# Nanobody design against a Serratia CbtA family toxin

The target was a TA system toxin of the CbtA family, from Serratia.

Target sequence: MKTTAIELGGLPAPAIYQQLLTFLLDRHYGLTLNDTPYSDPEAVRTQIDTGASIQETINDLVEEHCLVRIDRNLRPWMEHSAYLSAGDILRAYRAIGLSLQKS

Starting nanobody, numbered sequentially rather than by an antibody scheme: QVQLQESGGGLVQAGGSLRLSCAASGSISRIIIMGWYRQAPGKEREFVAAIFSSGRTKYADSVKGRFTISRDNAKNTVYLQMNSLKPEDTAVYYCAVLLWQPGKSVYWGQGTQVTVSS

All structures and outcomes here were computed, and none was tested experimentally.

## 1. Arg30Leu/Lys58Arg

In the starting design, the first template, CDR1 Arg30 touched target Glu64 and His65, forming a salt bridge with the glutamate. CDR2 Lys58 lay against target Thr50 and paired with Glu56. Once both replacements were made, the predicted interaction weakened.

Leu30 kept the packing without the salt bridge. Arg58 still paired with target Glu56, while also touching Gly51 and hydrogen-bonding to the Thr50 backbone. The lost charge at 30 may have mattered, but neither replacement was tested alone.

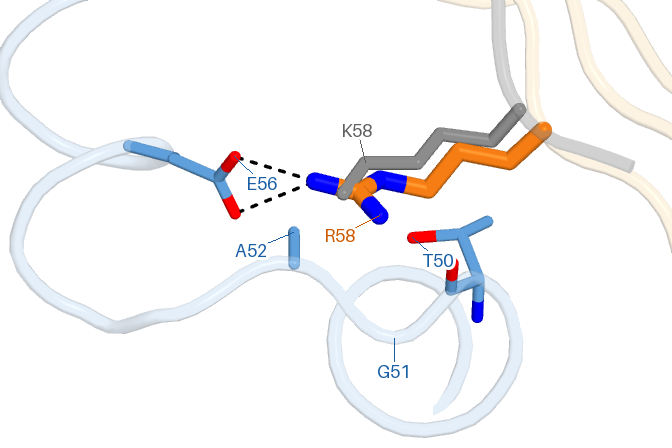
Lys58Arg beside target Thr50, Gly51, Ala52 and Glu56, with the old side chain gray, the new one orange and target residues blue. In every panel, a dashed line is a polar contact in that particular model; the description keeps to bonds found in a majority of the models.

## 2. Lys58Leu/Val106Gly

Lys58 again started out paired with target Glu56. CDR3 Val106 rested on target Glu42, Ala43 and Thr46, its backbone hydrogen-bonded to Asp40. These replacements probably left the binder holding the target far less tightly.

The mutant could not be placed reliably on the target. Removing a charge and a packing side chain together may have loosened two separate anchors.

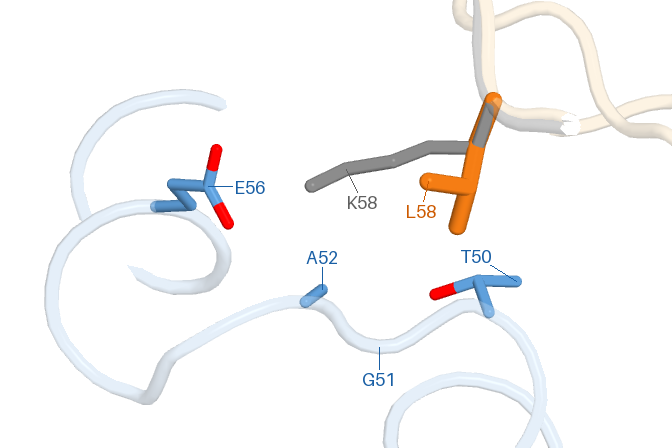
Lys58Leu, overlaid on the template's pose, near target Thr50, Gly51, Ala52 and Glu56.

## 3. Lys58Asn

This replacement changed only the lysine that contacted target Thr50 and Glu56. Its predicted effect was an impairment.

Asn58 hydrogen-bonded to the target's Thr50 backbone but gave up both the packing and the salt bridge. A short, neutral amide apparently offered too little in exchange.

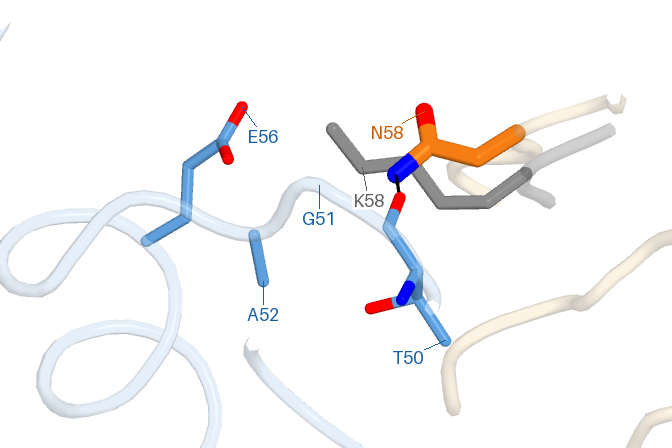
Lys58Asn with target Thr50, Gly51, Ala52 and Glu56.

## 4. Ile32Leu/Arg56Gln

CDR1 Ile32 sat against target Pro37, and CDR2 Arg56 formed salt bridges with target Glu56 and Asp60. Edited this way, the binder was expected to bind about as strongly, and the template stayed.

Leu32 shifted to target Glu64, Gln56 only grazed the target's Glu56, and binder Trp100 picked up target Thr36. Either the salt bridges were dispensable or the new packing offset their loss.

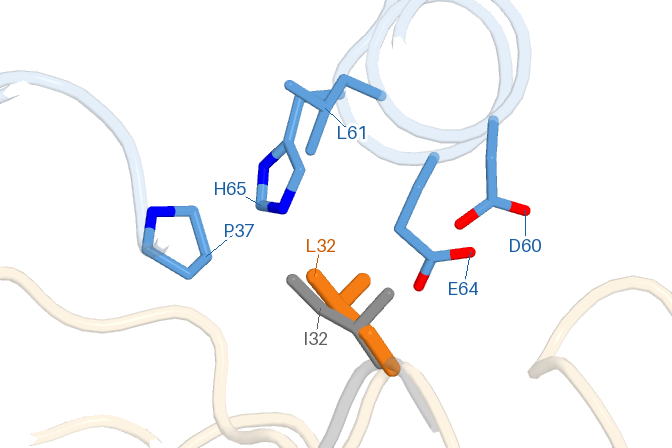
Ile32Leu among target Pro37, Asp60, Leu61, Glu64 and His65.

## 5. Arg56Leu/Val106Glu

Binder Arg56 bridged target Glu56 and Asp60, while Val106 contacted target Asp40, Glu42, Ala43 and Thr46. With these replacements, the modelled interaction was severely undermined.

No dependable pose emerged. Glu106 would bring negative charge close to the target's Asp40 and Glu42, and Leu56 could not pair with acids, so either may have contributed.

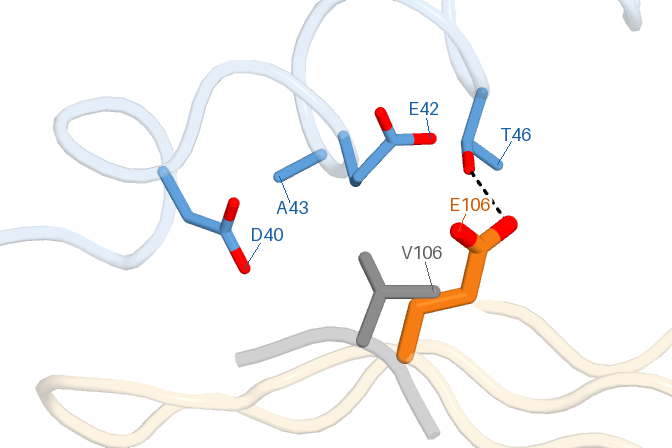
Val106Glu near target Asp40, Glu42, Ala43 and Thr46.

## 6. Ala50Ser/Phe52Arg

In CDR2, Ala50 brushed target Thr50, and Phe52 leaned on target Asp60. The pair probably made the binder grip more tightly, and this mutant became the template.

Ser50 had no consistent contact, whereas Arg52 stayed against target Asp60 and formed salt bridges with it and Glu64. Elsewhere, binder Arg45 paired with target Glu42, Arg30 lost its packing and salt bridge with Glu64, and binder Tyr37 lost its hydrogen bond to target Asp49. A cation plausibly suited this acidic patch better than an aromatic ring, though its effect was not isolated.

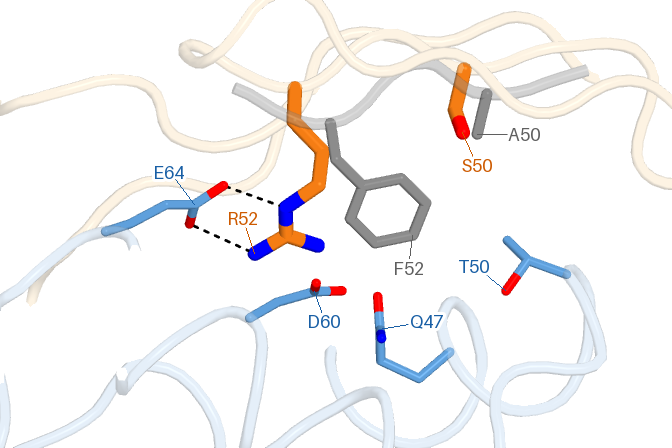
Phe52Arg and Ala50Ser with target Gln47, Thr50, Asp60 and Glu64.

## 7. Lys58Asn/Leu99Val

In the new template, Lys58 paired with target Glu56, and CDR3 Leu99 hardly reached target Pro37. These replacements amounted to a probable impairment.

Asn58 packed against target Thr50 and bonded to its backbone, without a salt bridge. Val99 remained peripheral, while binder Ile32 and Leu98 lost their packing on target Pro37. The result agreed with Lys58Asn alone, although the loosening around the proline may also have counted.

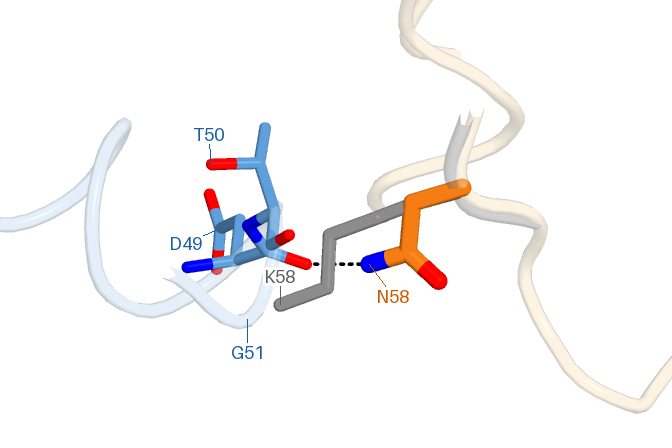
Lys58Asn, with the template overlaid on the mutant's pose, beside target Asp49, Thr50 and Gly51.

## 8. Val106Leu

Val106 lay on target Glu42, Ala43 and Thr46, with a backbone hydrogen bond to Asp40. With leucine there, the binder was predicted to bind less strongly.

Leu106 kept all these contacts, so they did not explain the decline. The shorter, beta-branched valine may simply have fitted better.

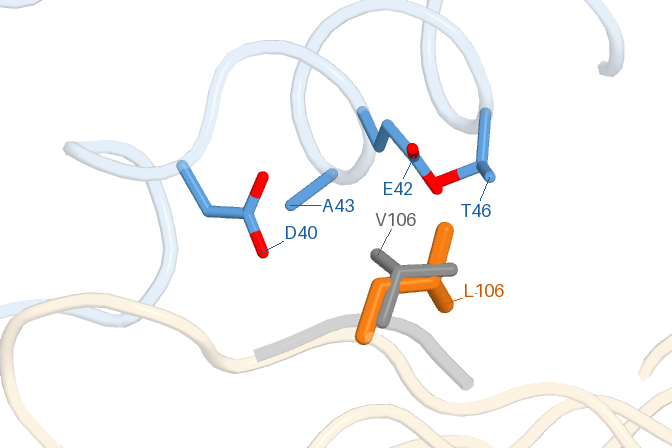
Val106Leu against target Asp40, Glu42, Ala43 and Thr46.

## 9. Ile32Asn

Binder Ile32 made a nonpolar contact with target Pro37. Once it became asparagine, the computed interaction strengthened, and the mutant took over as template.

Asn32 left the proline and hydrogen-bonded to target His65. Binder Arg30 also gained a hydrogen bond to His65, Lys58 regained target Thr50, and Pro102 reached target Asn34. A small amide seemed to use the polar surroundings better than a hydrocarbon had.

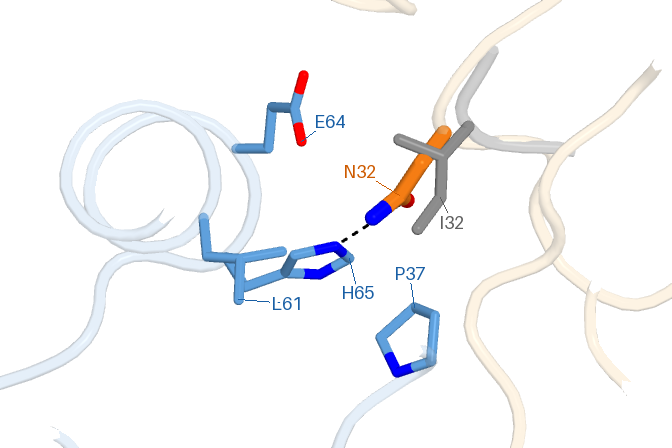
Ile32Asn among target Pro37, Leu61, Glu64 and His65.

## 10. Arg30His/Ile33Leu

Arg30 packed against target His65 and hydrogen-bonded to it and to the Glu64 backbone. Neighbouring CDR1 Ile33 only skimmed target Gln47. These replacements probably tightened binding, and both entered the template.

His30 kept just the packing on target His65, Leu33 stayed marginal, and binder Ser54 gained contact with target Glu63. The contacts gave no clear reason for the gain, but suggested that arginine's hydrogen bonds were expendable here.

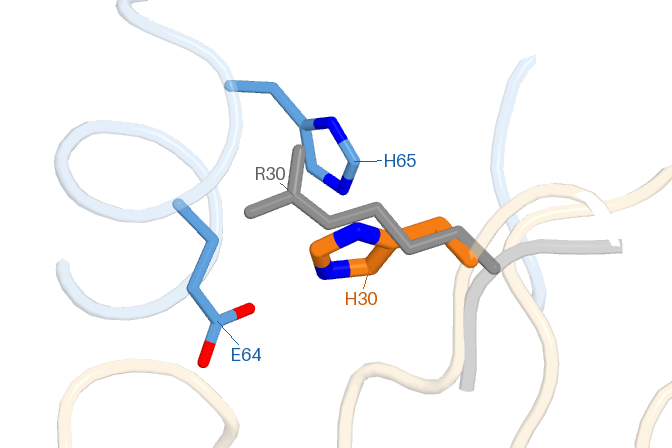
Arg30His beside target Glu64 and His65.

## 11. Leu98Phe

CDR3 Leu98 nestled against target Pro37, Tyr38 and Ala43. The predicted effect of phenylalanine there was a large impairment.

Phe98 kept target Tyr38 and Ala43 and reached Thr46 and Gln47, but left Pro37. Several neighbouring contacts rearranged, with binder Val106 losing target Thr46. The ring was probably too bulky for this central site, despite touching more of the target.

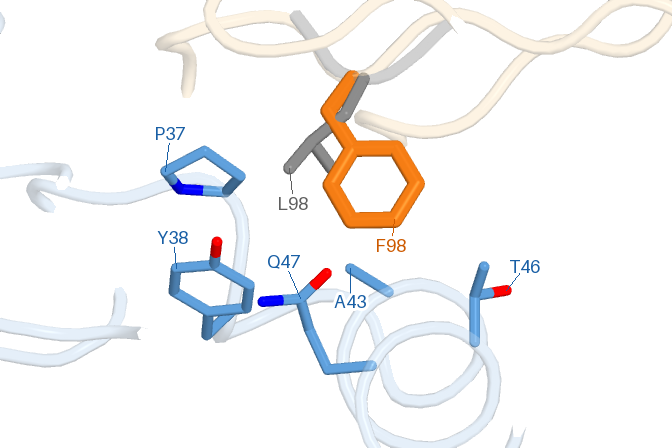
Leu98Phe among target Pro37, Tyr38, Ala43, Thr46 and Gln47.

## 12. Lys58Ile/Leu98Ile

Lys58 now touched target Thr50 and Ala52 besides pairing with Glu56, and Leu98 lay on target Pro37, Tyr38 and Ala43. With both isoleucines, the binder was expected to bind about as strongly, so the template was retained.

Ile58 kept only target Thr50. Ile98 held target Pro37 and Ala43 and traded Tyr38 for Thr46, which binder Val106 again lost. Position 98 thus seemed to accept a leucine-sized side chain, and the salt bridge at 58 was not essential in this combination.

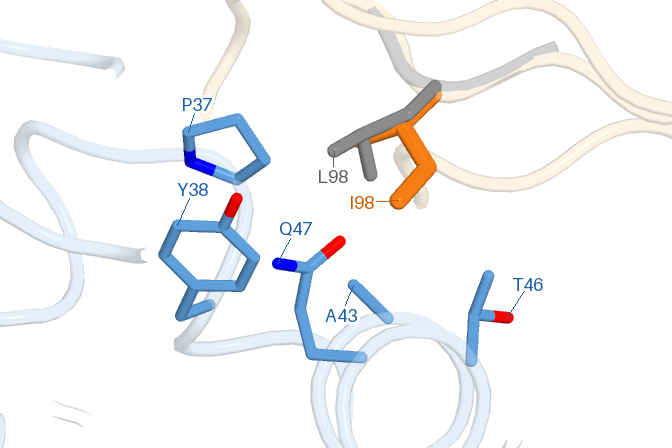
Leu98Ile among target Pro37, Tyr38, Ala43, Thr46 and Gln47.

## 13. Asn32Thr/Ser54Thr

Asn32 by now hydrogen-bonded to both target Glu64 and His65, and CDR2 Ser54 touched target Glu63. Once both became threonine, the predicted interaction weakened.

Thr32 scarcely reached its former partners. Thr54 contacted target Glu63 and Glu64, while binder Arg52 lost its packing on Glu64. The missing hydrogen bonds were a likely cause, though crowding from position 54 was also possible.

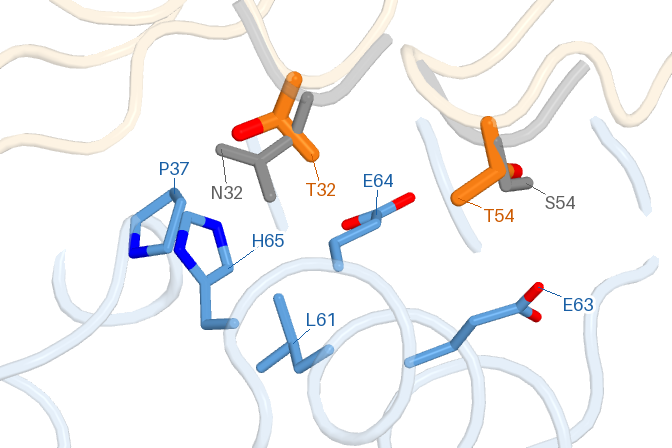
Asn32Thr and Ser54Thr with target Pro37, Leu61, Glu63, Glu64 and His65.

## 14. Ser54Lys/Arg56Ser

Ser54 rested on target Glu63, and binder Arg56 paired with target Glu56 and Asp60. These replacements probably left the binder attached less tightly.

Lys54 touched target Glu63 and Glu64 without forming a salt bridge, and Ser56 made no lasting contact. As with Thr54, binder Arg52 lost its packing on target Glu64. Relocating the charge may have cost useful pairings, or a larger residue at 54 may have disturbed Arg52.

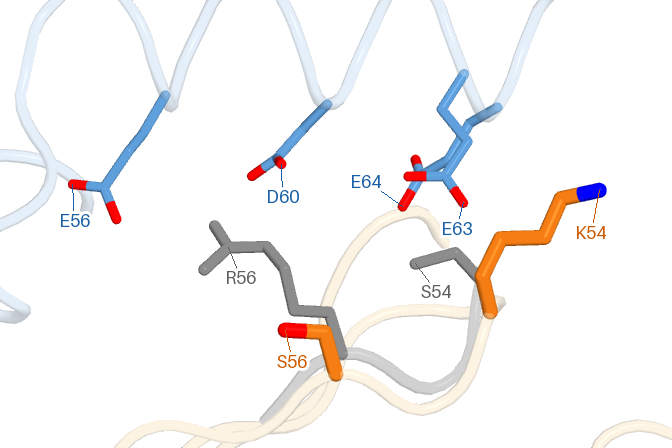
Ser54Lys and Arg56Ser with target Glu56, Asp60, Glu63 and Glu64.

## 15. Ser50His/Ser105Leu

Binder Ser50 lightly touched target Thr50. CDR3 Ser105 packed against target Pro37 and hydrogen-bonded to its backbone, while its own backbone bonded to target Asp40. The pair was a probable impairment, and a large one.

His50 packed against target Thr50. Leu105 touched target Pro37 and Asp40 but made neither hydrogen bond, and binder Val106 lost target Thr46. Disruption of this close polar fit seemed the likeliest cause, although the bulk of His50 could have contributed.

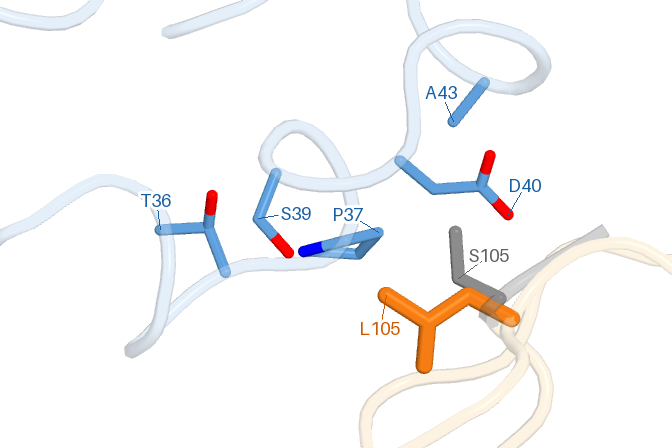
Ser105Leu beside target Thr36, Pro37, Ser39, Asp40 and Ala43.

## 16. His30Thr

Binder His30 touched only target His65. With threonine in its place, the binder was predicted to bind about as strongly, and the template was unchanged.

Thr30 kept that contact, while binder Ser54 slipped off target Glu63. A ring was apparently unnecessary at position 30.

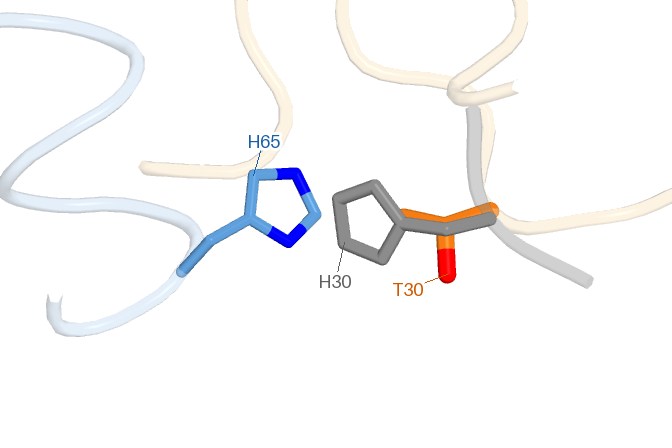
His30Thr beside target His65.

## What the predictions favored

The best design came from mutant 10 and carried Arg30His/Ile32Asn/Ile33Leu/Ala50Ser/Phe52Arg. It was predicted to bind far better than the starting nanobody, with a confidently modelled interface.

Final sequence: QVQLQESGGGLVQAGGSLRLSCAASGSISHINLMGWYRQAPGKEREFVASIRSSGRTKYADSVKGRFTISRDNAKNTVYLQMNSLKPEDTAVYYCAVLLWQPGKSVYWGQGTQVTVSS

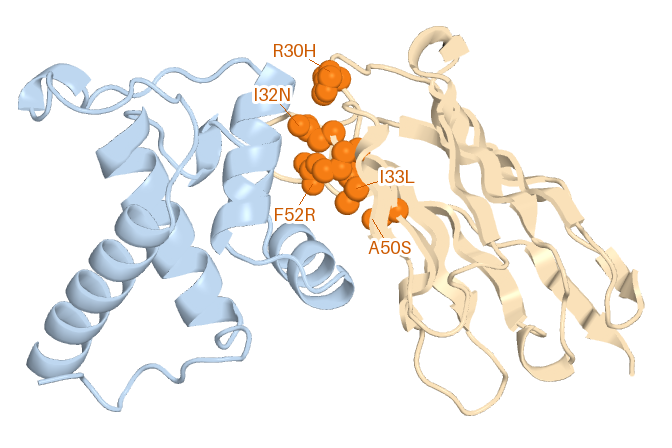
The whole final complex, with the target pale blue, the binder pale orange and side chains that differ from the start as orange spheres.

Along the target's acidic Glu56, Asp60 and Glu64, the predictions favored a positively charged CDR2, with Arg52, Arg56 and Lys58. The latter two could each be replaced without net loss in one combination, so not every salt bridge looked essential. Beside target Glu64 and His65, they favored a hydrogen-bonding asparagine at binder position 32, while histidine or threonine served equally at 30.

Around target Pro37 to Thr46, they favored a close fit from CDR3: leucine or perhaps isoleucine at 98, a small hydrogen-bonding serine at 105, and valine at 106. Binder Trp100 covered target Thr36, Pro37, Leu61 and His65. In the framework, Tyr37 and Phe47 lay against target Asp49, Phe47 also reached Thr50, and Trp108 bonded to target Glu42. These aromatics were never varied.

The clearest things to avoid, each predicted to weaken binding on its own, were phenylalanine at binder position 98, leucine at 106 and asparagine at 58. Paired replacements also cautioned against glycine or glutamate at 106 and larger side chains at 50, 54 and 105.